The target is the exodeoxyribonuclease 7 small subunit from Chromobacterium violaceum.

Target sequence: MAKAAKAPASFETALAQLEDIIQAMDSGDMPLETALASYKQGTELIKFCQGKLADAEQQLKILENNELKTLDLPNGQ

Starting nanobody, numbered sequentially along the chain: QVQLVESGGGLVQAGGSLRLSCAASGFTDGIRTMGWYRQAPGKQRELVAAIILGFFTEYADFVKGRFTISRGNAKNTVYLQMNSLSVEDTAVYYCATSSSLFLSPGSMDYWGQGTQVTVSS

Co-folded model of the target and the binder:
């Protein structure tokens, strides 16, 4: 997608955009102004992903506790 | 599989400095995150600092300004420069790597053995 990534539609979209940025930065051919813009964009995407990480980690802890309670309960409580 | 070798821990007086090193070897092509985590007595393992995608750094709120994470000449080596150490920094410090961008301890794929940092008053 050639659209702006200021507010990615999803976590997966943000990951795809980050992969494109790391490939470009890792090549070492990037002009200075492009590298600065890519670092800024990458930083914003990482912050977005980290926010989703915090939310998902909390949700995962809740699901794991509920799954463990279900497994530990007699007769499928 | 990835092997992590840590060094640089030890005993230091409050206010002092230490520099930790971690080198990764093996199948390192998939590493996207390398970082330092610590576990103090009676506490859970927590993020200290990480380098993401070889370029982007993150620090826990409690260590910003005192510690600096950096990478070596190879992407597979990271350092943690620890300045202005206090007794609360006493912990085992672990190097860890992940193939993801997630920083939680549960998201790390490989861990080092850990290196003890002890800060005496």
């Amino acid at each position: 997608m050639a659209k702006a990534a200021k507010a990615p539609a999803s976590f997966e979209t943000a990951l795809a955009q980050l992969e494109d940025i790391i490939q470009a930065m890792d090549s070492g051919d990037m002009p200075l102004e492009t590298a600065l813009a890519s670092y800024k964009q990458g930083t914003e995407l990482i912050k977005f992903c980290q926010g989703k990480l915090a939310d998902a980690e909390q949700q995962l802890k809740i699901l794991e506790n509920n799954e463990l309670k279900t497994l530990d309960l007699p007769n499928g409580q | 599989q990835v092997q992590l070798v840590e060094s640089g821990g030890g005993l230091v007086q409050a206010g002092g400095s230490l520099r930790l090193s971690c080198a990764a070897s093996g199948f390192t092509d998939g590493i996207r995150t390398m970082g330092w985590y610590r576990q103090a007595p009676g506490k859970q393992r927590e993020l200290v600092a990480a380098i993401i995608l070889g370029f982007f750094t993150e620090y826990a709120d409690f260590v910003k300004g005192r510690f600096t994470i950096s990478r070596g000449n190879a992407k597979n080596t990271v350092y943690l420069q620890m300045n202005s150490l206090s007794v609360e920094d006493t912990a085992v410090y672990y190097c860890a790597t992940s193939s993801s961008l997630f920083l939680s301890p549960g998201s790390m794929d490989y861990w080092g053995q850990g290196t003890q940092v002890t800060v005496s008053s």

All structures and binding effects described here are computed predictions, not measurements.

## Variant 1: E58L

E58L replaces a CDR2 glutamate that only grazes target I46 and Q50. Predicted affinity falls relative to the starting design, which remains the reference. The variant cannot be placed reliably on the target, so the cause is uncertain, but a polar side chain may suit the surroundings of target Q50 better.

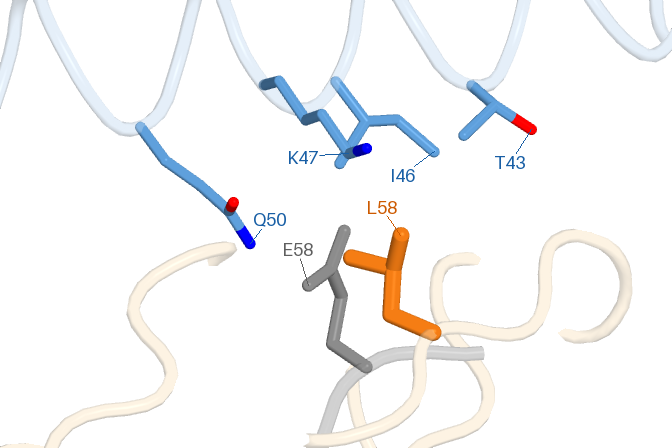
E58L near target I46 and Q50, with the old side chain in gray, the new one in orange and target residues in blue. Throughout, dashed lines are the polar contacts of just the one model drawn; the text follows the consensus of the predictions, so the two can differ.

## Variant 2: F56H

Binder F56, in CDR2, lies against a helical patch formed by target Y39, G42, T43 and I46. F56H leaves predicted affinity about level and is not kept. Histidine retains only target T43 and I46, but elsewhere binder R32 gains a salt bridge to target E19, and binder L53 and F55 reach target I46 and G42, respectively. These adjustments may compensate for the smaller ring.

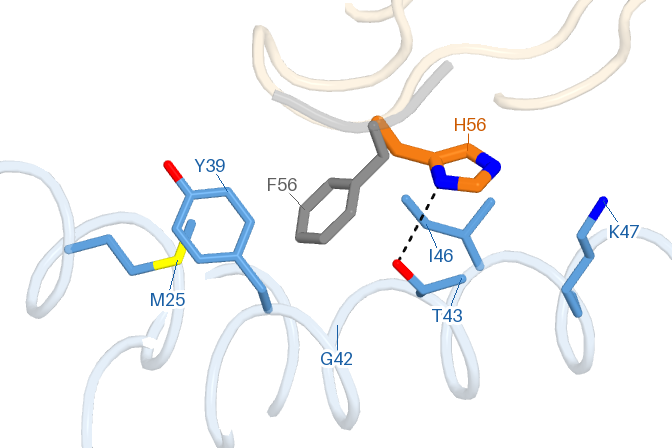
F56H beside target Y39, G42, T43 and I46.

## Variant 3: L53V

L53V shortens a CDR2 leucine that rests on target L18 and I22. The variant is inferior by the score and is dropped. No dependable binding geometry emerges; plausibly valine, which branches close to the backbone, cannot reach this hydrophobic surface.

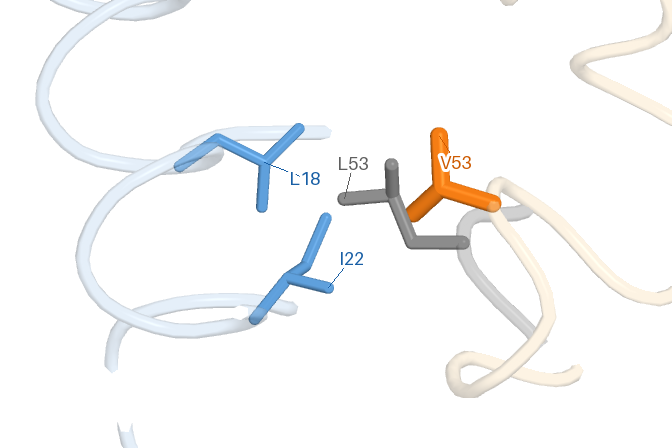
Binder L53V with target L18 and I22.

## Variant 4: R32W

R32W puts a large aromatic group in CDR1, replacing an arginine that has no persistent target contact in the reference. Predicted binding is essentially unchanged, and arginine stays. The tryptophan does meet target L15, so an added hydrophobic contact need not bring a net gain.

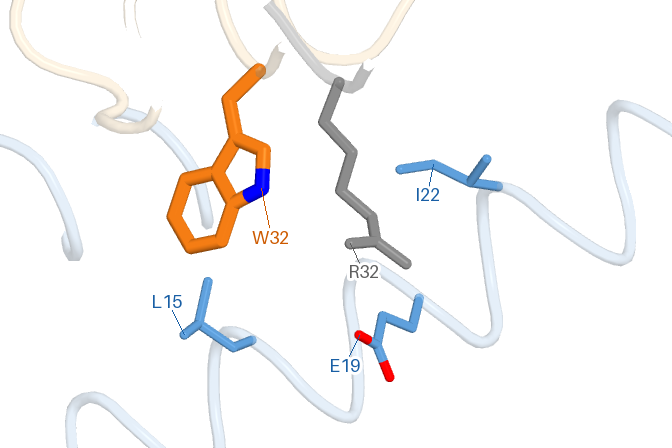
R32W near target L15, E19 and I22.

## Variant 5: F55Y

F55Y adds a hydroxyl to a CDR2 residue whose ring touches target M25 and whose backbone hydrogen-bonds to target Y39. Predicted affinity rises, and this variant becomes the reference.

The tyrosine lies against target I22 and M25 and hydrogen-bonds to D26, although the backbone bond is no longer seen. Binder F56 also gains contact with target M25. Tyrosine probably suits this boundary between nonpolar and charged surface because its ring covers the former while its hydroxyl engages the latter.

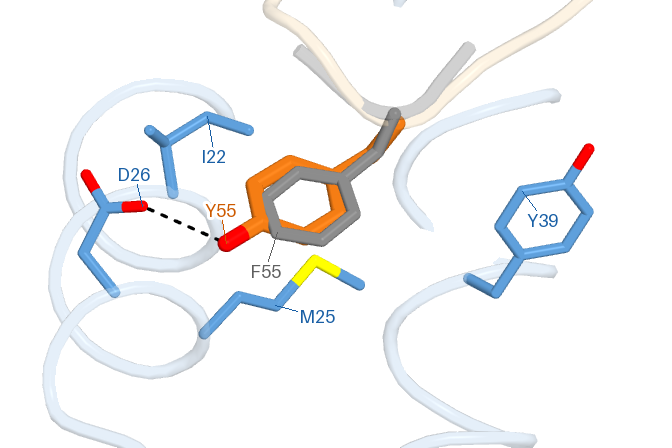
F55Y among target I22, M25, D26 and Y39.

## Variant 6: I52N

Binder I52, in CDR2, leans on target I46, and I52N replaces it with an amide of roughly similar size. Predicted affinity falls steeply, so isoleucine is retained. The modelled complex is unreliable, but a likely cost is stripping water from a polar group against a side chain that offers no hydrogen bond in return.

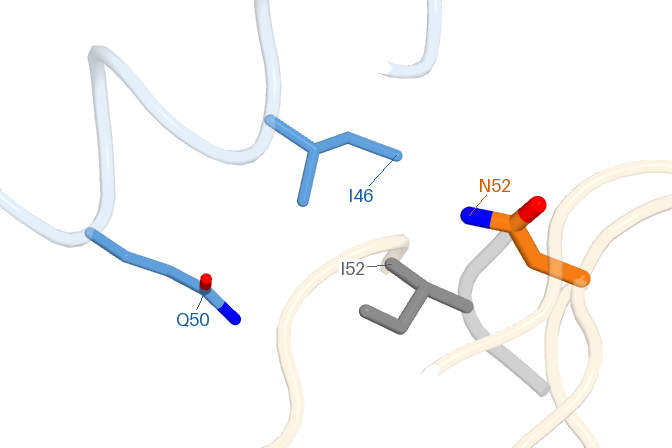
I52N next to target I46 and Q50.

## Variant 7: F56L

F56L removes the binder ring that now spans target I22, M25, Y39, G42, T43 and I46. The variant is far inferior by the score and is discarded, with no well-defined docking. Since histidine was tolerated here in the starting design, a flat aromatic shape seems to matter more than hydrophobicity alone. A ring may lie especially close to the helix where target G42 lacks a side chain.

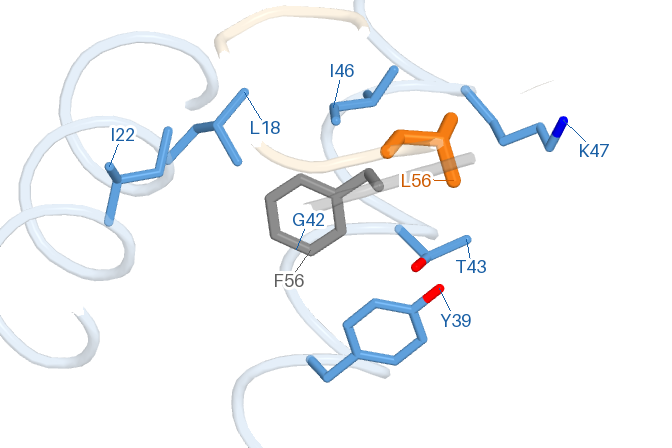
F56L with target I22, Y39, G42, T43 and I46.

## Variant 8: L101N/F102V

L101N/F102V alters adjacent CDR3 residues. Binder L101 touches target C49 and makes a backbone hydrogen bond to Q50, while binder F102 covers target L53 and E57. The pair is predicted to diminish binding greatly and is not adopted. The model settles on no convincing arrangement. Lost nonpolar surface is a reasonable explanation, but the two effects cannot be separated.

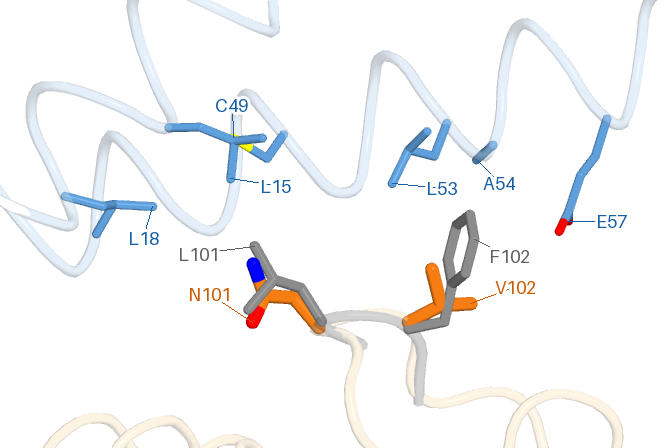
L101N/F102V laid onto the reference pose, near target C49, L53, A54 and E57.

## Variant 9: Y55L/L101Q

Y55L/L101Q removes the tyrosine that engages target I22, M25 and D26, and puts a polar residue in place of the leucine beside target C49 and Q50. Predicted affinity falls sharply, and the reference stands. With no trustworthy complex to inspect, the loss could reflect either mutation or both.

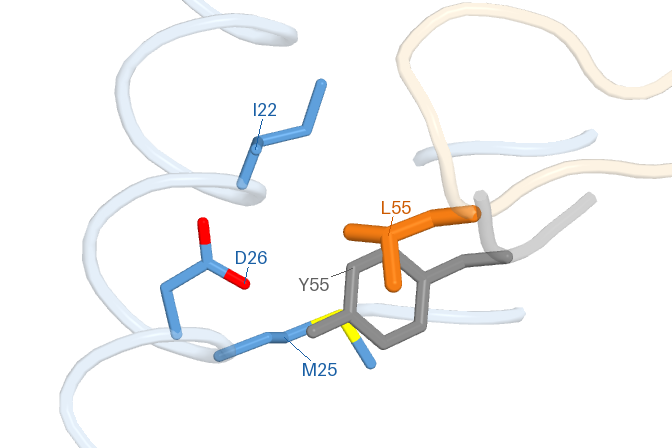
The Y55L mutation beside target I22, M25 and D26.

## Variant 10: F56S/F102M

F56S/F102M replaces two binder rings, the first on the patch around target G42 and the second on target L53 and E57. By the score the variant is much inferior, and it is set aside. Its placement is unresolved. Given the F56L result, losing the ring at binder position 56 could be enough, so little can be concluded about methionine at 102.

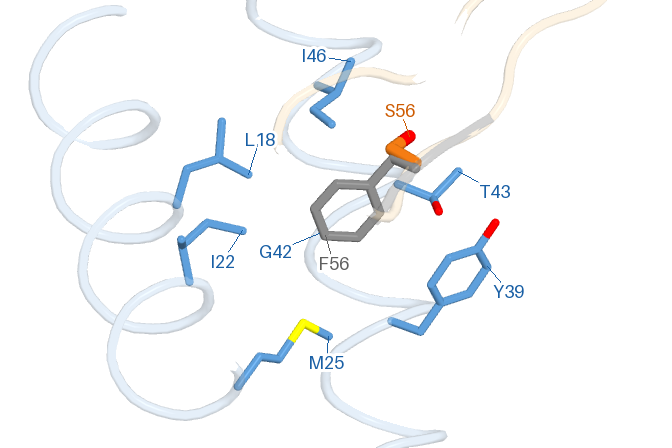
F56S laid onto the reference pose, with target M25, Y39, G42, T43 and I46.

## Variant 11: D29S

D29S removes a negative charge from a CDR1 position with no lasting target contact. Predicted affinity holds about steady, and the mutation is not carried forward. Serine finds no partner either, consistent with a position outside the interface.

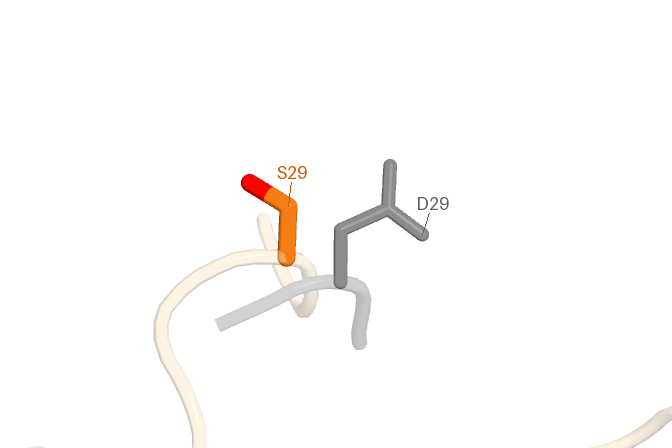
D29S, with no target residue near enough to be drawn.

## Variant 12: Y55F/F56L

Y55F/F56L takes away both the hydroxyl bonded to target D26 and the neighboring ring over target Y39, G42 and I46. The combination is predicted to diminish binding severely and is rejected. No clear binding mode remains. F56L alone already causes a large predicted loss, and restoring phenylalanine at binder position 55 does not rescue it.

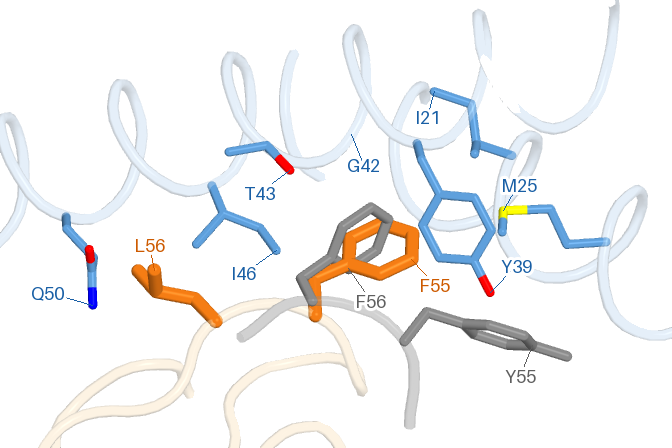
Y55F/F56L near target M25, Y39, G42 and I46.

## Variant 13: I52L/G54R

I52L/G54R changes the branching of the CDR2 residue on target I46 and replaces a nearby glycine that has no stable target contact. The variant is superior by the score and becomes the reference, adding both mutations to F55Y.

Binder L52 keeps the contact with target I46. Binder R54 forms a salt bridge to target D26, while binder K75 loses its own bridge to that aspartate. Arginine may be the better-placed partner for the charge, but leucine may also fit better, and neither mutation can be credited alone.

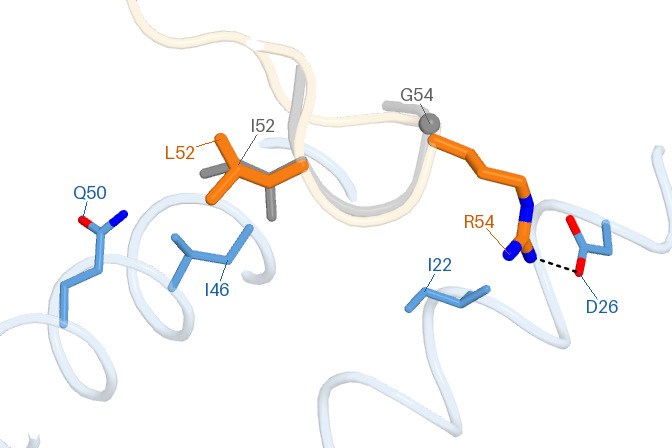
I52L/G54R with target I22, D26, I46 and Q50.

## Variant 14: F56L

F56L is now made in the updated reference, where the ring contacts target M25, Y39, G42 and I46. Predicted affinity again falls a long way, and phenylalanine is kept. The complex is once more poorly defined, suggesting that the remodelled CDR2 still depends on a ring here.

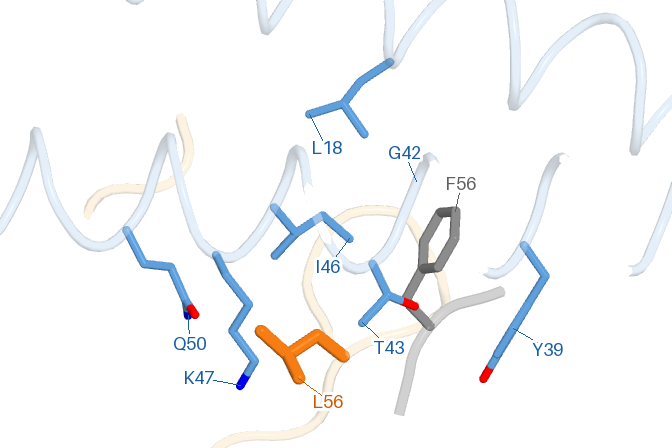
F56L beside target Y39, G42, T43 and I46.

## Variant 15: Y55F

Binder Y55 now touches target M25 and hydrogen-bonds to both the side chain and backbone of target D26. Y55F, which deletes only the hydroxyl, is predicted to diminish binding, so tyrosine stays. Phenylalanine still sits against target M25 and D26 but makes neither bond. Together with variant 5, this points to the hydroxyl as the source of tyrosine's advantage.

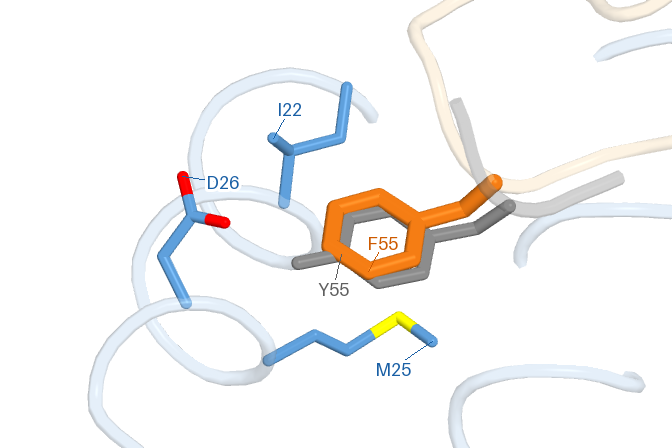
Y55F with target I22, M25 and D26.

## Variant 16: L101S

L101S puts a small polar residue at a CDR3 position whose only steady contact in this reference is a backbone hydrogen bond to target Q50. The variant is far inferior by the score and is not retained. It has no reliable pose, and that bond does not explain the loss, since serine could make it too. Leucine may support the loop's shape or shield target C49, which it touches in the previous reference.

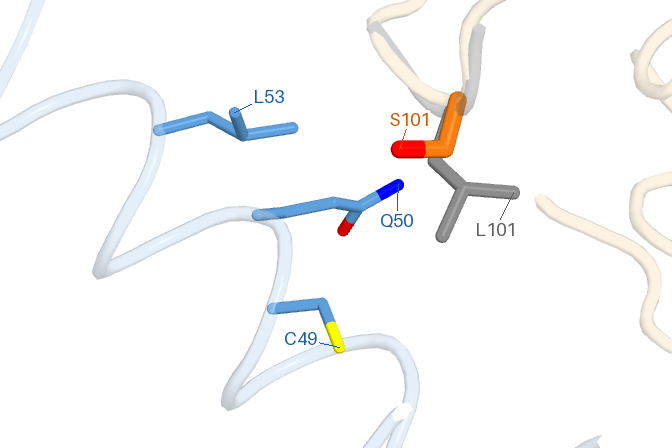
L101S laid onto the reference pose, near target C49, Q50 and L53.

## Variant 17: F102L

F102L exchanges the CDR3 ring lying on target L53 and A54 for a smaller, branched side chain. The mutation is predicted to boost binding greatly and is kept. Leucine preserves both contacts and adds target Q50. It probably nests against this stretch of helix more closely than a rigid ring, in contrast to the same exchange at binder position 56.

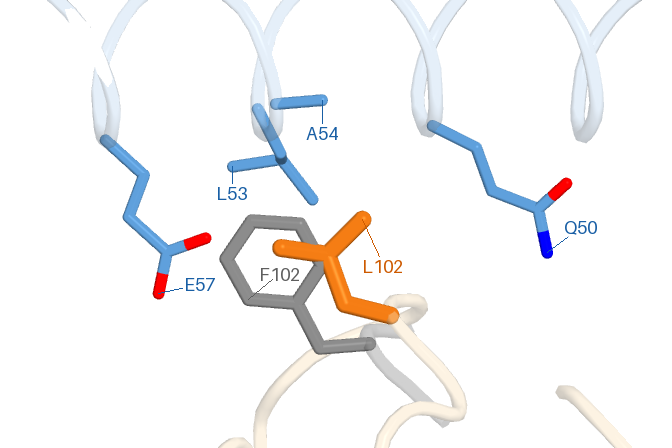
F102L against target Q50, L53, A54 and E57.

## The resulting design

The best design overall is variant 17, which carries I52L/G54R/F55Y/F102L. It is far superior to the start by the score, and its interface is predicted with confidence.

Final sequence: QVQLVESGGGLVQAGGSLRLSCAASGFTDGIRTMGWYRQAPGKQRELVAAILLRYFTEYADFVKGRFTISRGNAKNTVYLQMNSLSVEDTAVYYCATSSSLLLSPGSMDYWGQGTQVTVSS

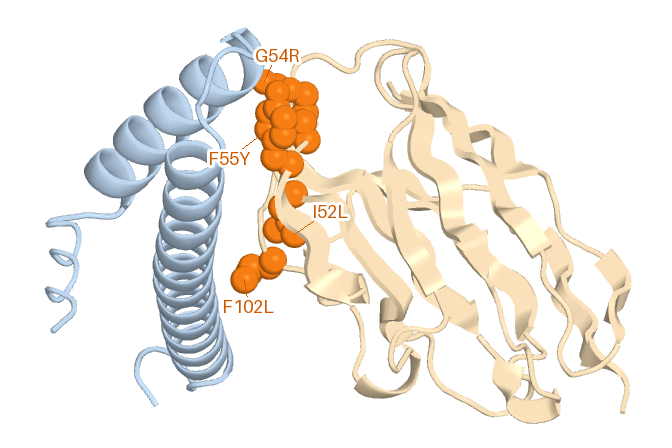
The final complex, with the target in pale blue, the binder in pale orange and side chains that differ from the start as orange spheres.

The predictions favor a binder that covers the target's nonpolar helical surface with CDR2 and CDR3 and offers polar partners to target D26. In CDR2, this means an aliphatic residue at 52 for target I46, leucine at 53 for target L18 and I22, and an aromatic ring at 56 for the patch around target G42. Tyrosine at binder position 55 combines packing with hydrogen bonds to target D26, and arginine at 54, favored together with leucine at 52, adds a salt bridge. Binder E58 is worth keeping and hydrogen-bonds to target Q50 in the final model. In CDR3, leucines at 101 and 102 suit the stretch from target C49 to A54.

The CDR1 mutations tried make little difference. On the binder, the predictions argue against small polar residues at 52 or 101, valine at 53, losing the hydroxyl at 55, leucine at 58, and giving up the ring at 56.